# Shaping a minibinder against YafQ

Our target was the mRNA interferase toxin YafQ, with this sequence: MYNIRPTTKFQKDLKRVKKRGFDISLLTDIIKKLAAGEPLPEKNRDHQLSGDYAGCRECHITPDWLLIYEVDGDELILYLTRTGSHSDLF

We started from this 87-residue minibinder: NMKDSEVAKIIKRNDKLMAEYGKAVKKLDKKSTDREFGMLLVALLNVDVLAKYSIKHSDNKKHVKILKKQLKIVQKLEKGWLKKINQ

In silico complex, binder last:
Amino acid sequence: MYNIRPTTKFQKDLKRVKKRGFDISLLTDIIKKLAAGEPLPEKNRDHQLSGDYAGCRECHITPDWLLIYEVDGDELILYLTRTGSHSDLF
Amino acid sequence: NMKDSEVAKIIKRNDKLMAEYGKAVKKLDKKSTDREFGMLLVALLNVDVLAKYSIKHSDNKKHVKILKKQLKIVQKLEKGWLKKINQ
């Protein structure tokens, strides 16, 4: 079980996806599973990132809506790093 | 240590606040409120996970302590946030 912390960039990203009318319940469902330490279903395509996001993972809330996150297993923290479309984040 | 019935009431209220979160977004159109919305969403998520964990696990004193802190955050942000959307 992990304590959830957003980045400043995630809070800005959240505003953008909210204004686009994205269903926030889909995002919160995924975050609840991650914070509980539950594995995500295969449809969410959860995987490790490299490059500028080394140390982070990515999952698909929907096919075109991504969540970038990082787990600190030592401090039991789930960092919400970024969210949005691929073009928003890359 | 909180009783299970008290925790269950927290979960019910928290679910209602989370369901209302998306509706209130359209009524708030000021940049200063985006930080409050982000922190409110995260506090609501933390309350949900910690409260459900606390019901399922008897060794939960640390989790209840963190839950109480998150509830204070929710209460403060909810009061400010609801005031803004009702004006």

Let's get to know the site. The target offered nonpolar side chains at M1, I4, P6, L14, I24, I31 and A35, with lysines such as K15, K18 and K32 around them. The binder's second helix made most of the starting contacts.

All the structures here came from a model, and each effect on binding was predicted by evaluating them, without any measurement. A script made each mutation on the highest-ranked design up to that point, which I'll call the running best.

## The second helix and the loop before it

We began with V42L, in the second helix, where the binder's valine rested against target I4 and P6. The ranking was essentially unchanged, so the starting design stayed the running best. Leucine kept both partners, but the binder settled differently, gaining contacts through its third helix while its L41 lost target L14 and I24. Those changes may have offset each other.

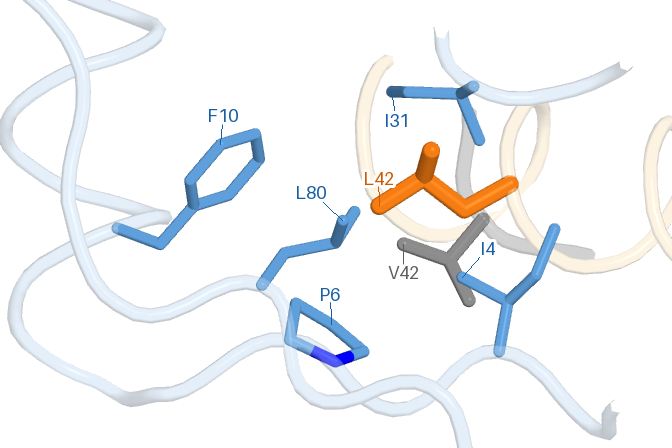
Binder mutation V42L, with the old side chain in gray, the new one in orange, and target I4, P6, F10, I31 and L80 in blue. In every panel, a dashed line is a polar contact in that particular model; only those that persist from model to model count as bonds in the text.

K31Q changed a binder loop lysine that had no consistent partner on the target. Predicted affinity held level, and the mutation was dropped. Glutamine found no partner either, which suggests that this charge mattered little to the interface.

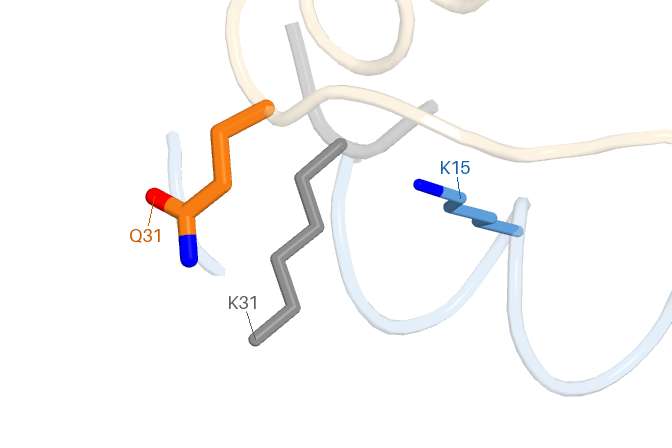
Binder mutation K31Q, shown with target K15.

In L45I, a leucine nestled against target T28, I31 and K32 gave way to its isomer. This design ranked alongside the running best without replacing it. Isoleucine retained those neighbors and reached target I4 as the binder repositioned. Apparently this spot could take either shape of bulky nonpolar side chain.

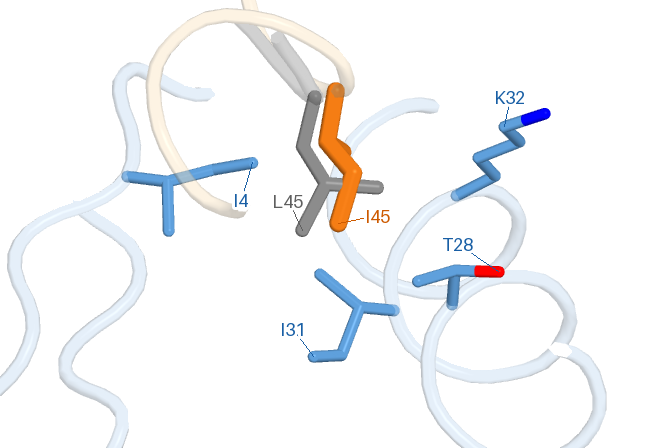
Binder mutation L45I among target I4, T28, I31 and K32.

Next door, N46V replaced an asparagine that lay against target I4 and hydrogen-bonded to its backbone. The design ranked far worse and was discarded. The model could not place the binder reliably, so I have no new contacts to describe. Valine's side chain cannot form a hydrogen bond, however, and losing that link to the target strand is a plausible cause.

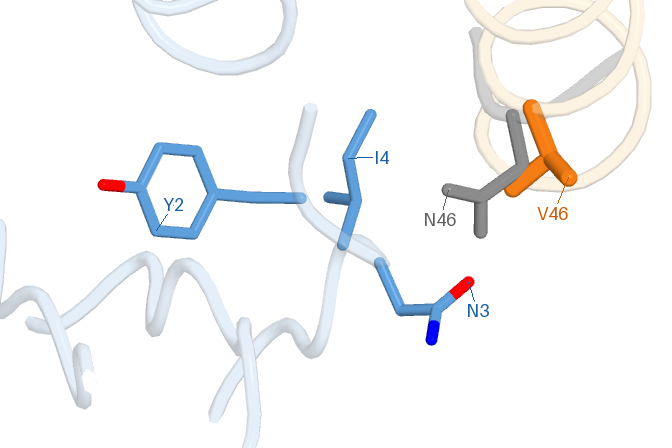
Binder mutation N46V beside target Y2, N3 and I4.

Near the start of the helix, R35K swapped out an arginine that only grazed target Q11. The modelled interaction got far stronger, and this became the running best. Lysine settled against Q11, as did binder D34, while binder M39 met target P6 and binder E78 formed a salt bridge with target K32. Binder V25 let go of target K18, and binder L41 of target L14 and I24. Perhaps the smaller charged group let the helix seat better in this design, since the charge itself was unchanged.

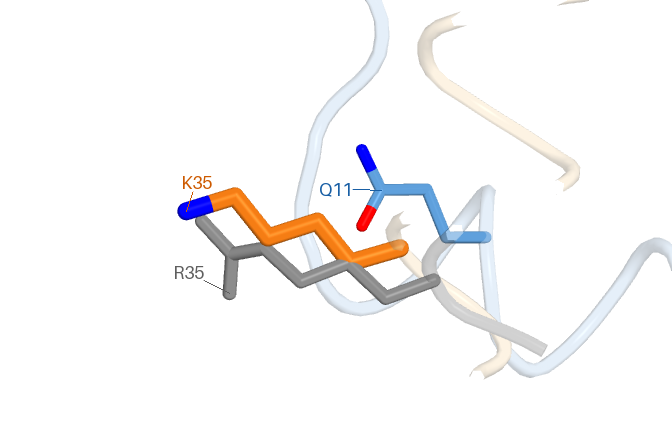
Binder mutation R35K, shown with target Q11.

## The third helix and the target's N-terminal stretch

With K35 carried forward, I85F altered the end of the binder's third helix, where isoleucine touched target L14 and K18. Predicted affinity decreased, so isoleucine stayed. Phenylalanine lay against K18, and its backbone made a hydrogen bond to that lysine, but the L14 contact was gone. A flat, rigid ring may fit this surface less well than an aliphatic chain.

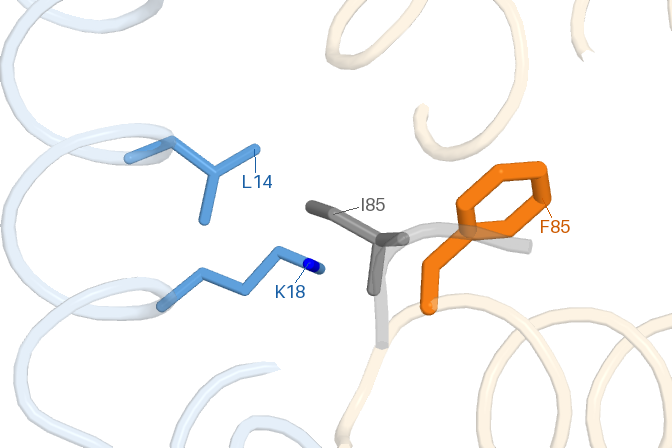
Binder mutation I85F near target L14 and K18.

Y53H took us to the far end of the second helix, where tyrosine leaned on target M1. The design ranked much lower and was set aside. Histidine still touched M1; elsewhere, binder M39 lost target P6, and binder L41 replaced W81 against target L14. The smaller, more polar ring might have covered methionine less well in this design, but the local contacts don't explain so large a drop.

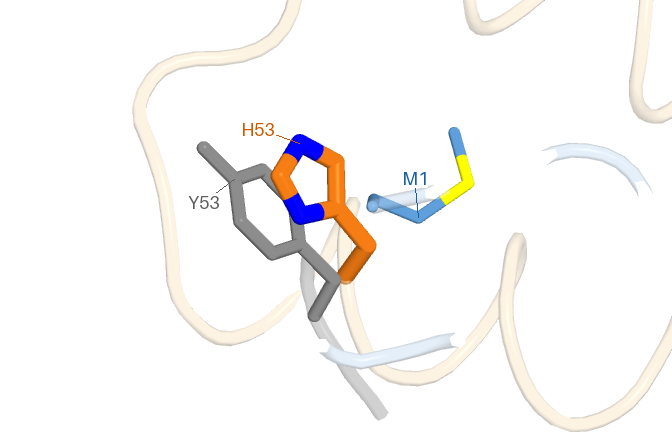
Binder mutation Y53H beside target M1.

N46T returned to the asparagine that hydrogen-bonded to the backbone of target I4. This mutation was expected to reduce affinity sharply, and it was rejected. Threonine only brushed I4. It does carry a hydroxyl, but on a shorter, branched side chain. Taken with valine, this suggests that the position needed the reach and geometry of asparagine's amide.

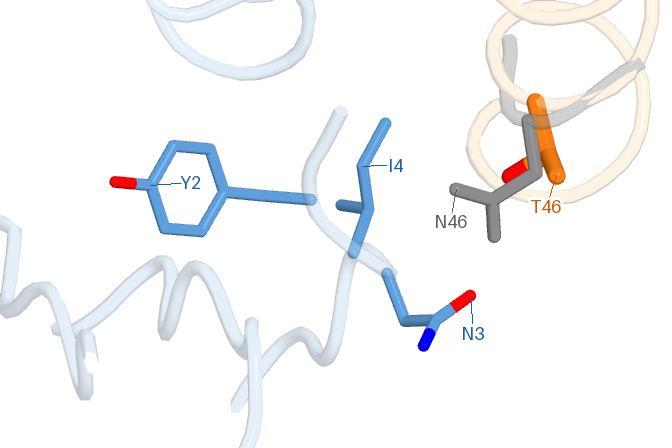
Binder mutation N46T with target Y2, N3 and I4.

## Along the target helix from Q11 to K18

K35N put a short, neutral amide in place of the binder lysine resting on target Q11. The modelled interaction got weaker, and lysine was retained. Asparagine hydrogen-bonded to target K15 instead, and the binder moved. Its F37 gained target L14, K18 and I24, while its D34 lost packing against target Q11, K12 and K15. The new hydrogen bond apparently did not pay for that rearrangement.

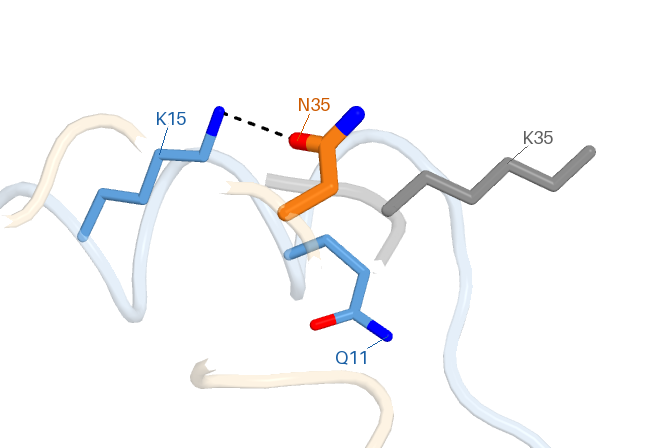
Binder mutation K35N near target Q11 and K15.

Close to the binder's C-terminus, N86L replaced an asparagine that sat against target K18. It ranked lower and was not kept. Leucine held no lasting contact, and the binder adopted another position, with its T33 meeting target K15 and K19 and its D34 again losing packing. A more hydrophobic side chain probably had little to offer without a surface to bury against.

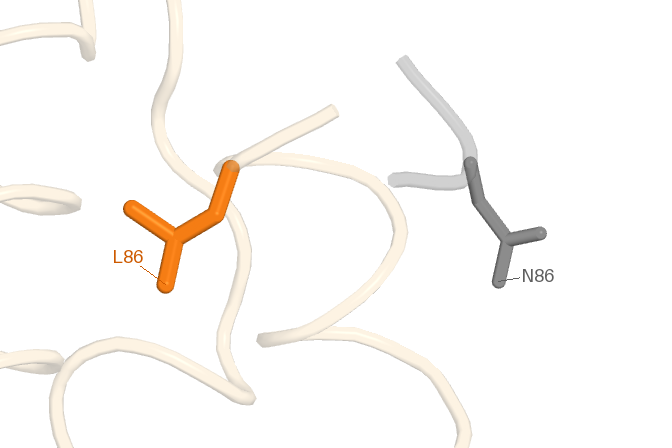
Binder mutation N86L, with the old binder laid onto the new pose and no target residue close enough to be drawn.

What about M39F, at the second-helix methionine touching target P6? Predicted affinity fell steeply, leaving the running best as it was. Phenylalanine failed to engage the target, and although binder F37 and L41 picked up target L14, binder W81 lost it. Aromatic rings often stack well on proline, but here methionine's flexibility was probably what allowed it to reach.

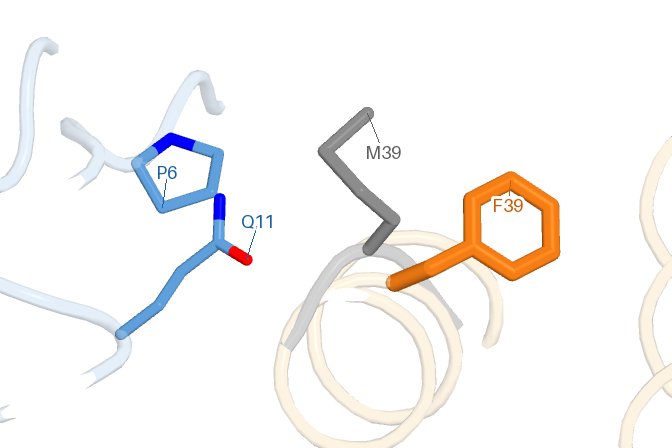
Binder mutation M39F with target P6 and Q11.

## Around the rim of the site

D48E lengthened a second-helix acid that already touched target K32 and formed a salt bridge with it. This design ranked better and became the running best, now carrying both K35 and E48. Glutamate preserved the same interactions, while binder E78 gained a hydrogen bond to target T28 and binder M39 reached target Q11. The extra methylene may have let the charges stay paired while the neighboring residues settled more comfortably.

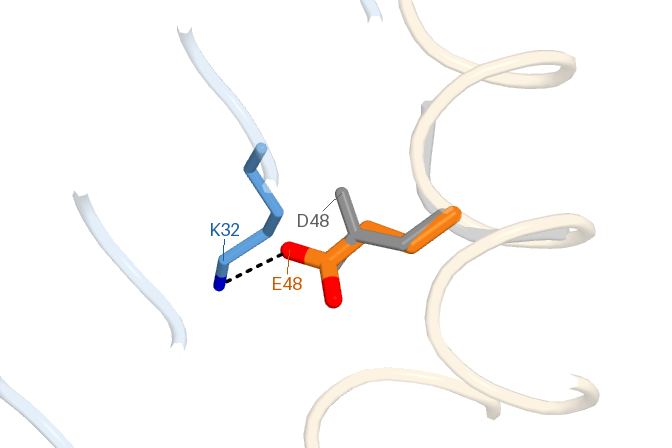
Binder mutation D48E beside target K32.

On that background came Y53H again, with the tyrosine still lying against target M1. This time the ranking hardly moved, and tyrosine remained in the running best. Histidine kept the M1 contact, with no changes elsewhere. So the earlier penalty seems to have depended on the rest of the binder, possibly through the contacts that were lost then.

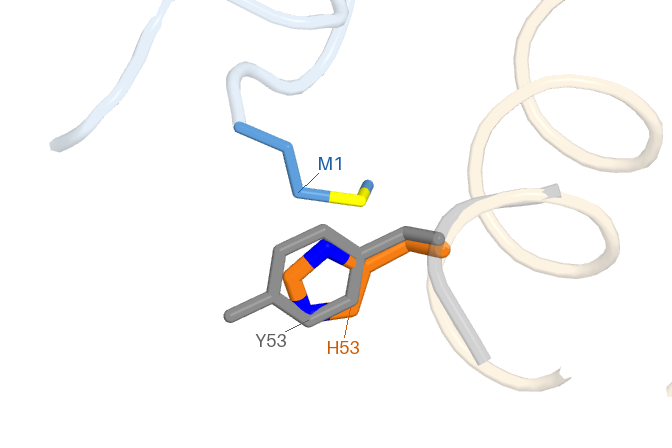
Binder mutation Y53H, shown with target M1.

I85F was also repeated, at an isoleucine that now touched target K18 and hydrogen-bonded to it through the binder backbone. The modelled interaction became much weaker, and the mutation was dropped. Phenylalanine stayed against K18 without the hydrogen bond. Binder S32 lost its backbone bond to target K15, and binder D34 lost target Q11 and K12. Because the ring did worse both with and without the K18 hydrogen bond, its shape or bulk is the likelier problem.

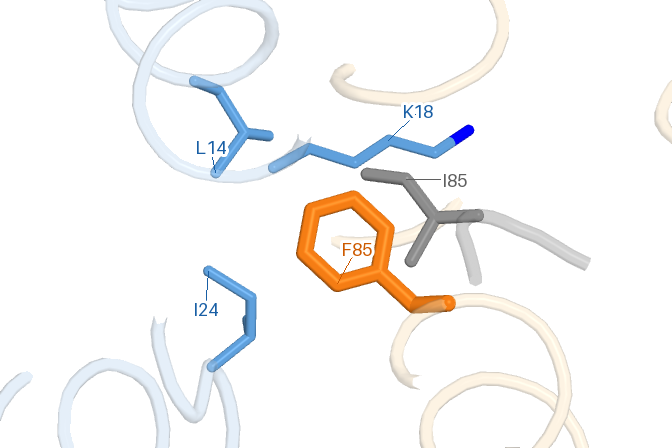
Binder mutation I85F among target L14, K18 and I24.

K35R restored the binder's original arginine, replacing a lysine that by now only skimmed target Q11. Predicted affinity was practically unchanged, so lysine stayed. Arginine made the same glancing contact. Notice that the large early gain did not reverse. Perhaps, with E48 present, the binder's seating no longer depended on which long, positive side chain occupied this position.

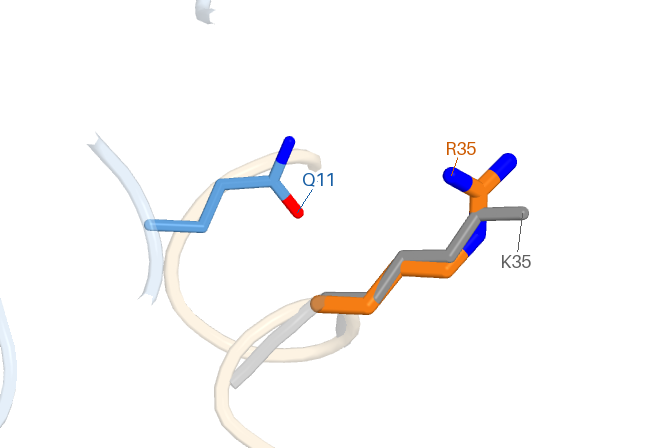
Binder mutation K35R near target Q11.

## Nonpolar positions along the binder's helices

L45A trimmed the leucine that lay against target T28, I31 and K32. The design ranked far lower and was discarded. Alanine made only faint contact with target I4 and K32. Since isoleucine had been tolerated, the likely requirement was enough nonpolar volume to fill the space between the binder and target helices.

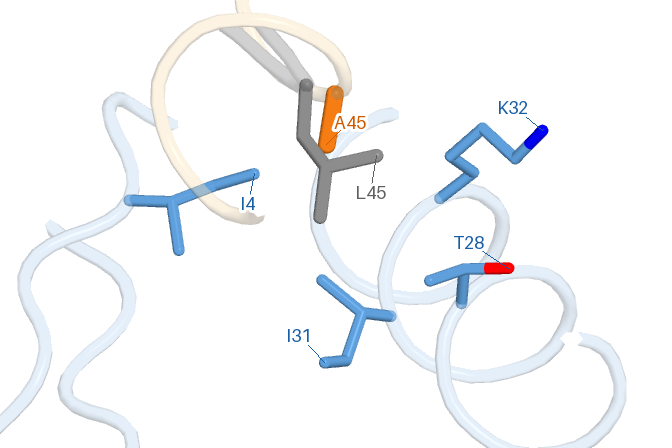
Binder mutation L45A with target I4, T28, I31 and K32.

A51I enlarged a second-helix alanine that had no regular contact with the target. The modelled interaction was about as strong as before, and the mutation was not carried forward. Isoleucine also stayed out of the interface, although binder E78 lost its hydrogen bond to target T28. That bond was evidently not decisive by itself.

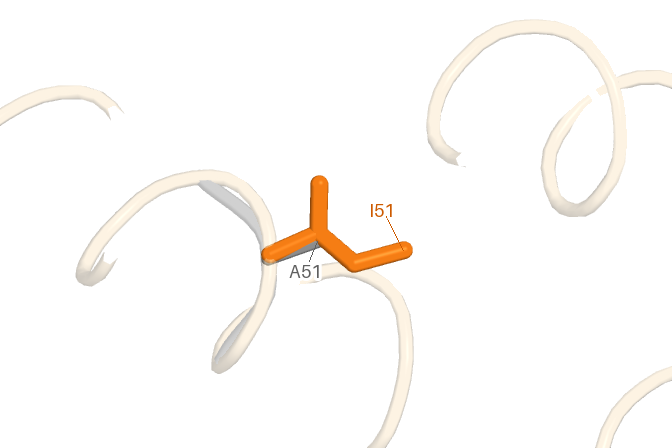
Binder mutation A51I, with no target residue near enough to be drawn.

In the third helix, G80A replaced a glycine that likewise had no target partner. The design effectively tied with the running best, which kept its place. Alanine made no contact of its own; binder I85 gained target K15, while binder S32 lost its backbone bond to that lysine. Alanine generally favors a helix more than glycine does, but no such benefit showed in the ranking.

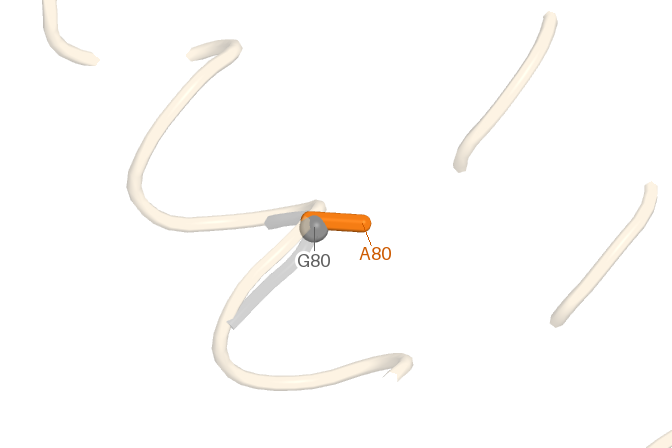
Binder mutation G80A, with no target residue close enough to appear.

F37W expanded a second-helix ring that rested on target K15. The mutation was expected to reduce affinity greatly, so phenylalanine stayed. Tryptophan merely grazed target K18, binder S32 lost its bond to K15, and binder D34 and M39 both lost target Q11. The larger ring probably could not lie in the same place and unsettled this end of the helix.

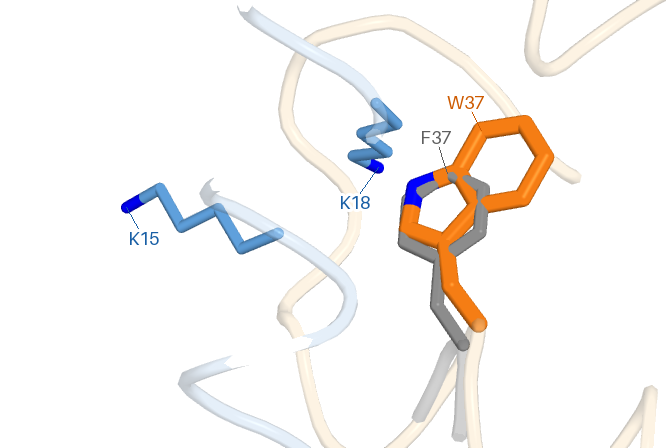
Binder mutation F37W near target K15 and K18.

## The whole interface

The best design overall carried R35K and D48E, and it ranked far better than the start, with a confidently predicted interface. Here is its sequence: NMKDSEVAKIIKRNDKLMAEYGKAVKKLDKKSTDKEFGMLLVALLNVEVLAKYSIKHSDNKKHVKILKKQLKIVQKLEKGWLKKINQ

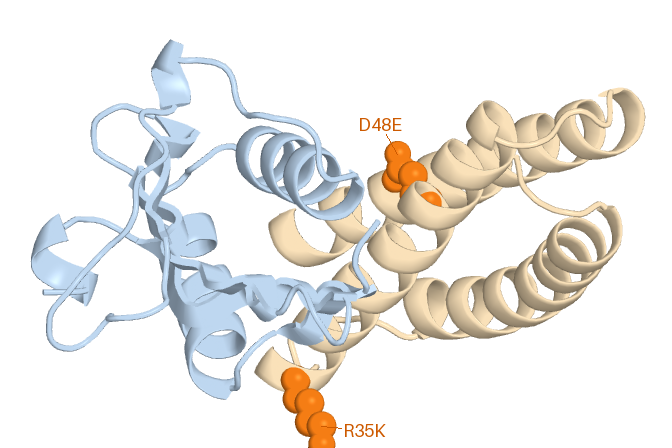
The final complex, with the target in pale blue, the binder in pale orange, and the side chains that differ from the start as orange spheres.

So what did YafQ want from a binder? At the center, the predictions favored a bulky aliphatic side chain at binder position 45, either leucine or isoleucine, against target T28, I31 and K32. Beside it they favored asparagine at 46, hydrogen-bonded to the backbone of target I4. Valine or leucine served at binder position 42, with flexible methionine at 39 reaching target P6.

Around that center, they favored acids facing the target's lysines: binder D34 at target K15, and binder E48 and E78 at target K32. Of those acidic positions only 48 was varied, and there glutamate outranked aspartate. Binder position 35 did best with a long, positive side chain, although lysine's advantage over arginine disappeared once E48 was present, as did tyrosine's over histidine at 53. Binder F37, I85 and N86 were preferred to their replacements along target K15 and K18.

The predictions argued against shrinking binder position 45, putting short, branched residues at 46, shortening 35 to asparagine, or placing leucine at 86. They also disfavored added aromatic bulk at 37, 39 and 85, where a side chain's fit appeared to matter more than its size.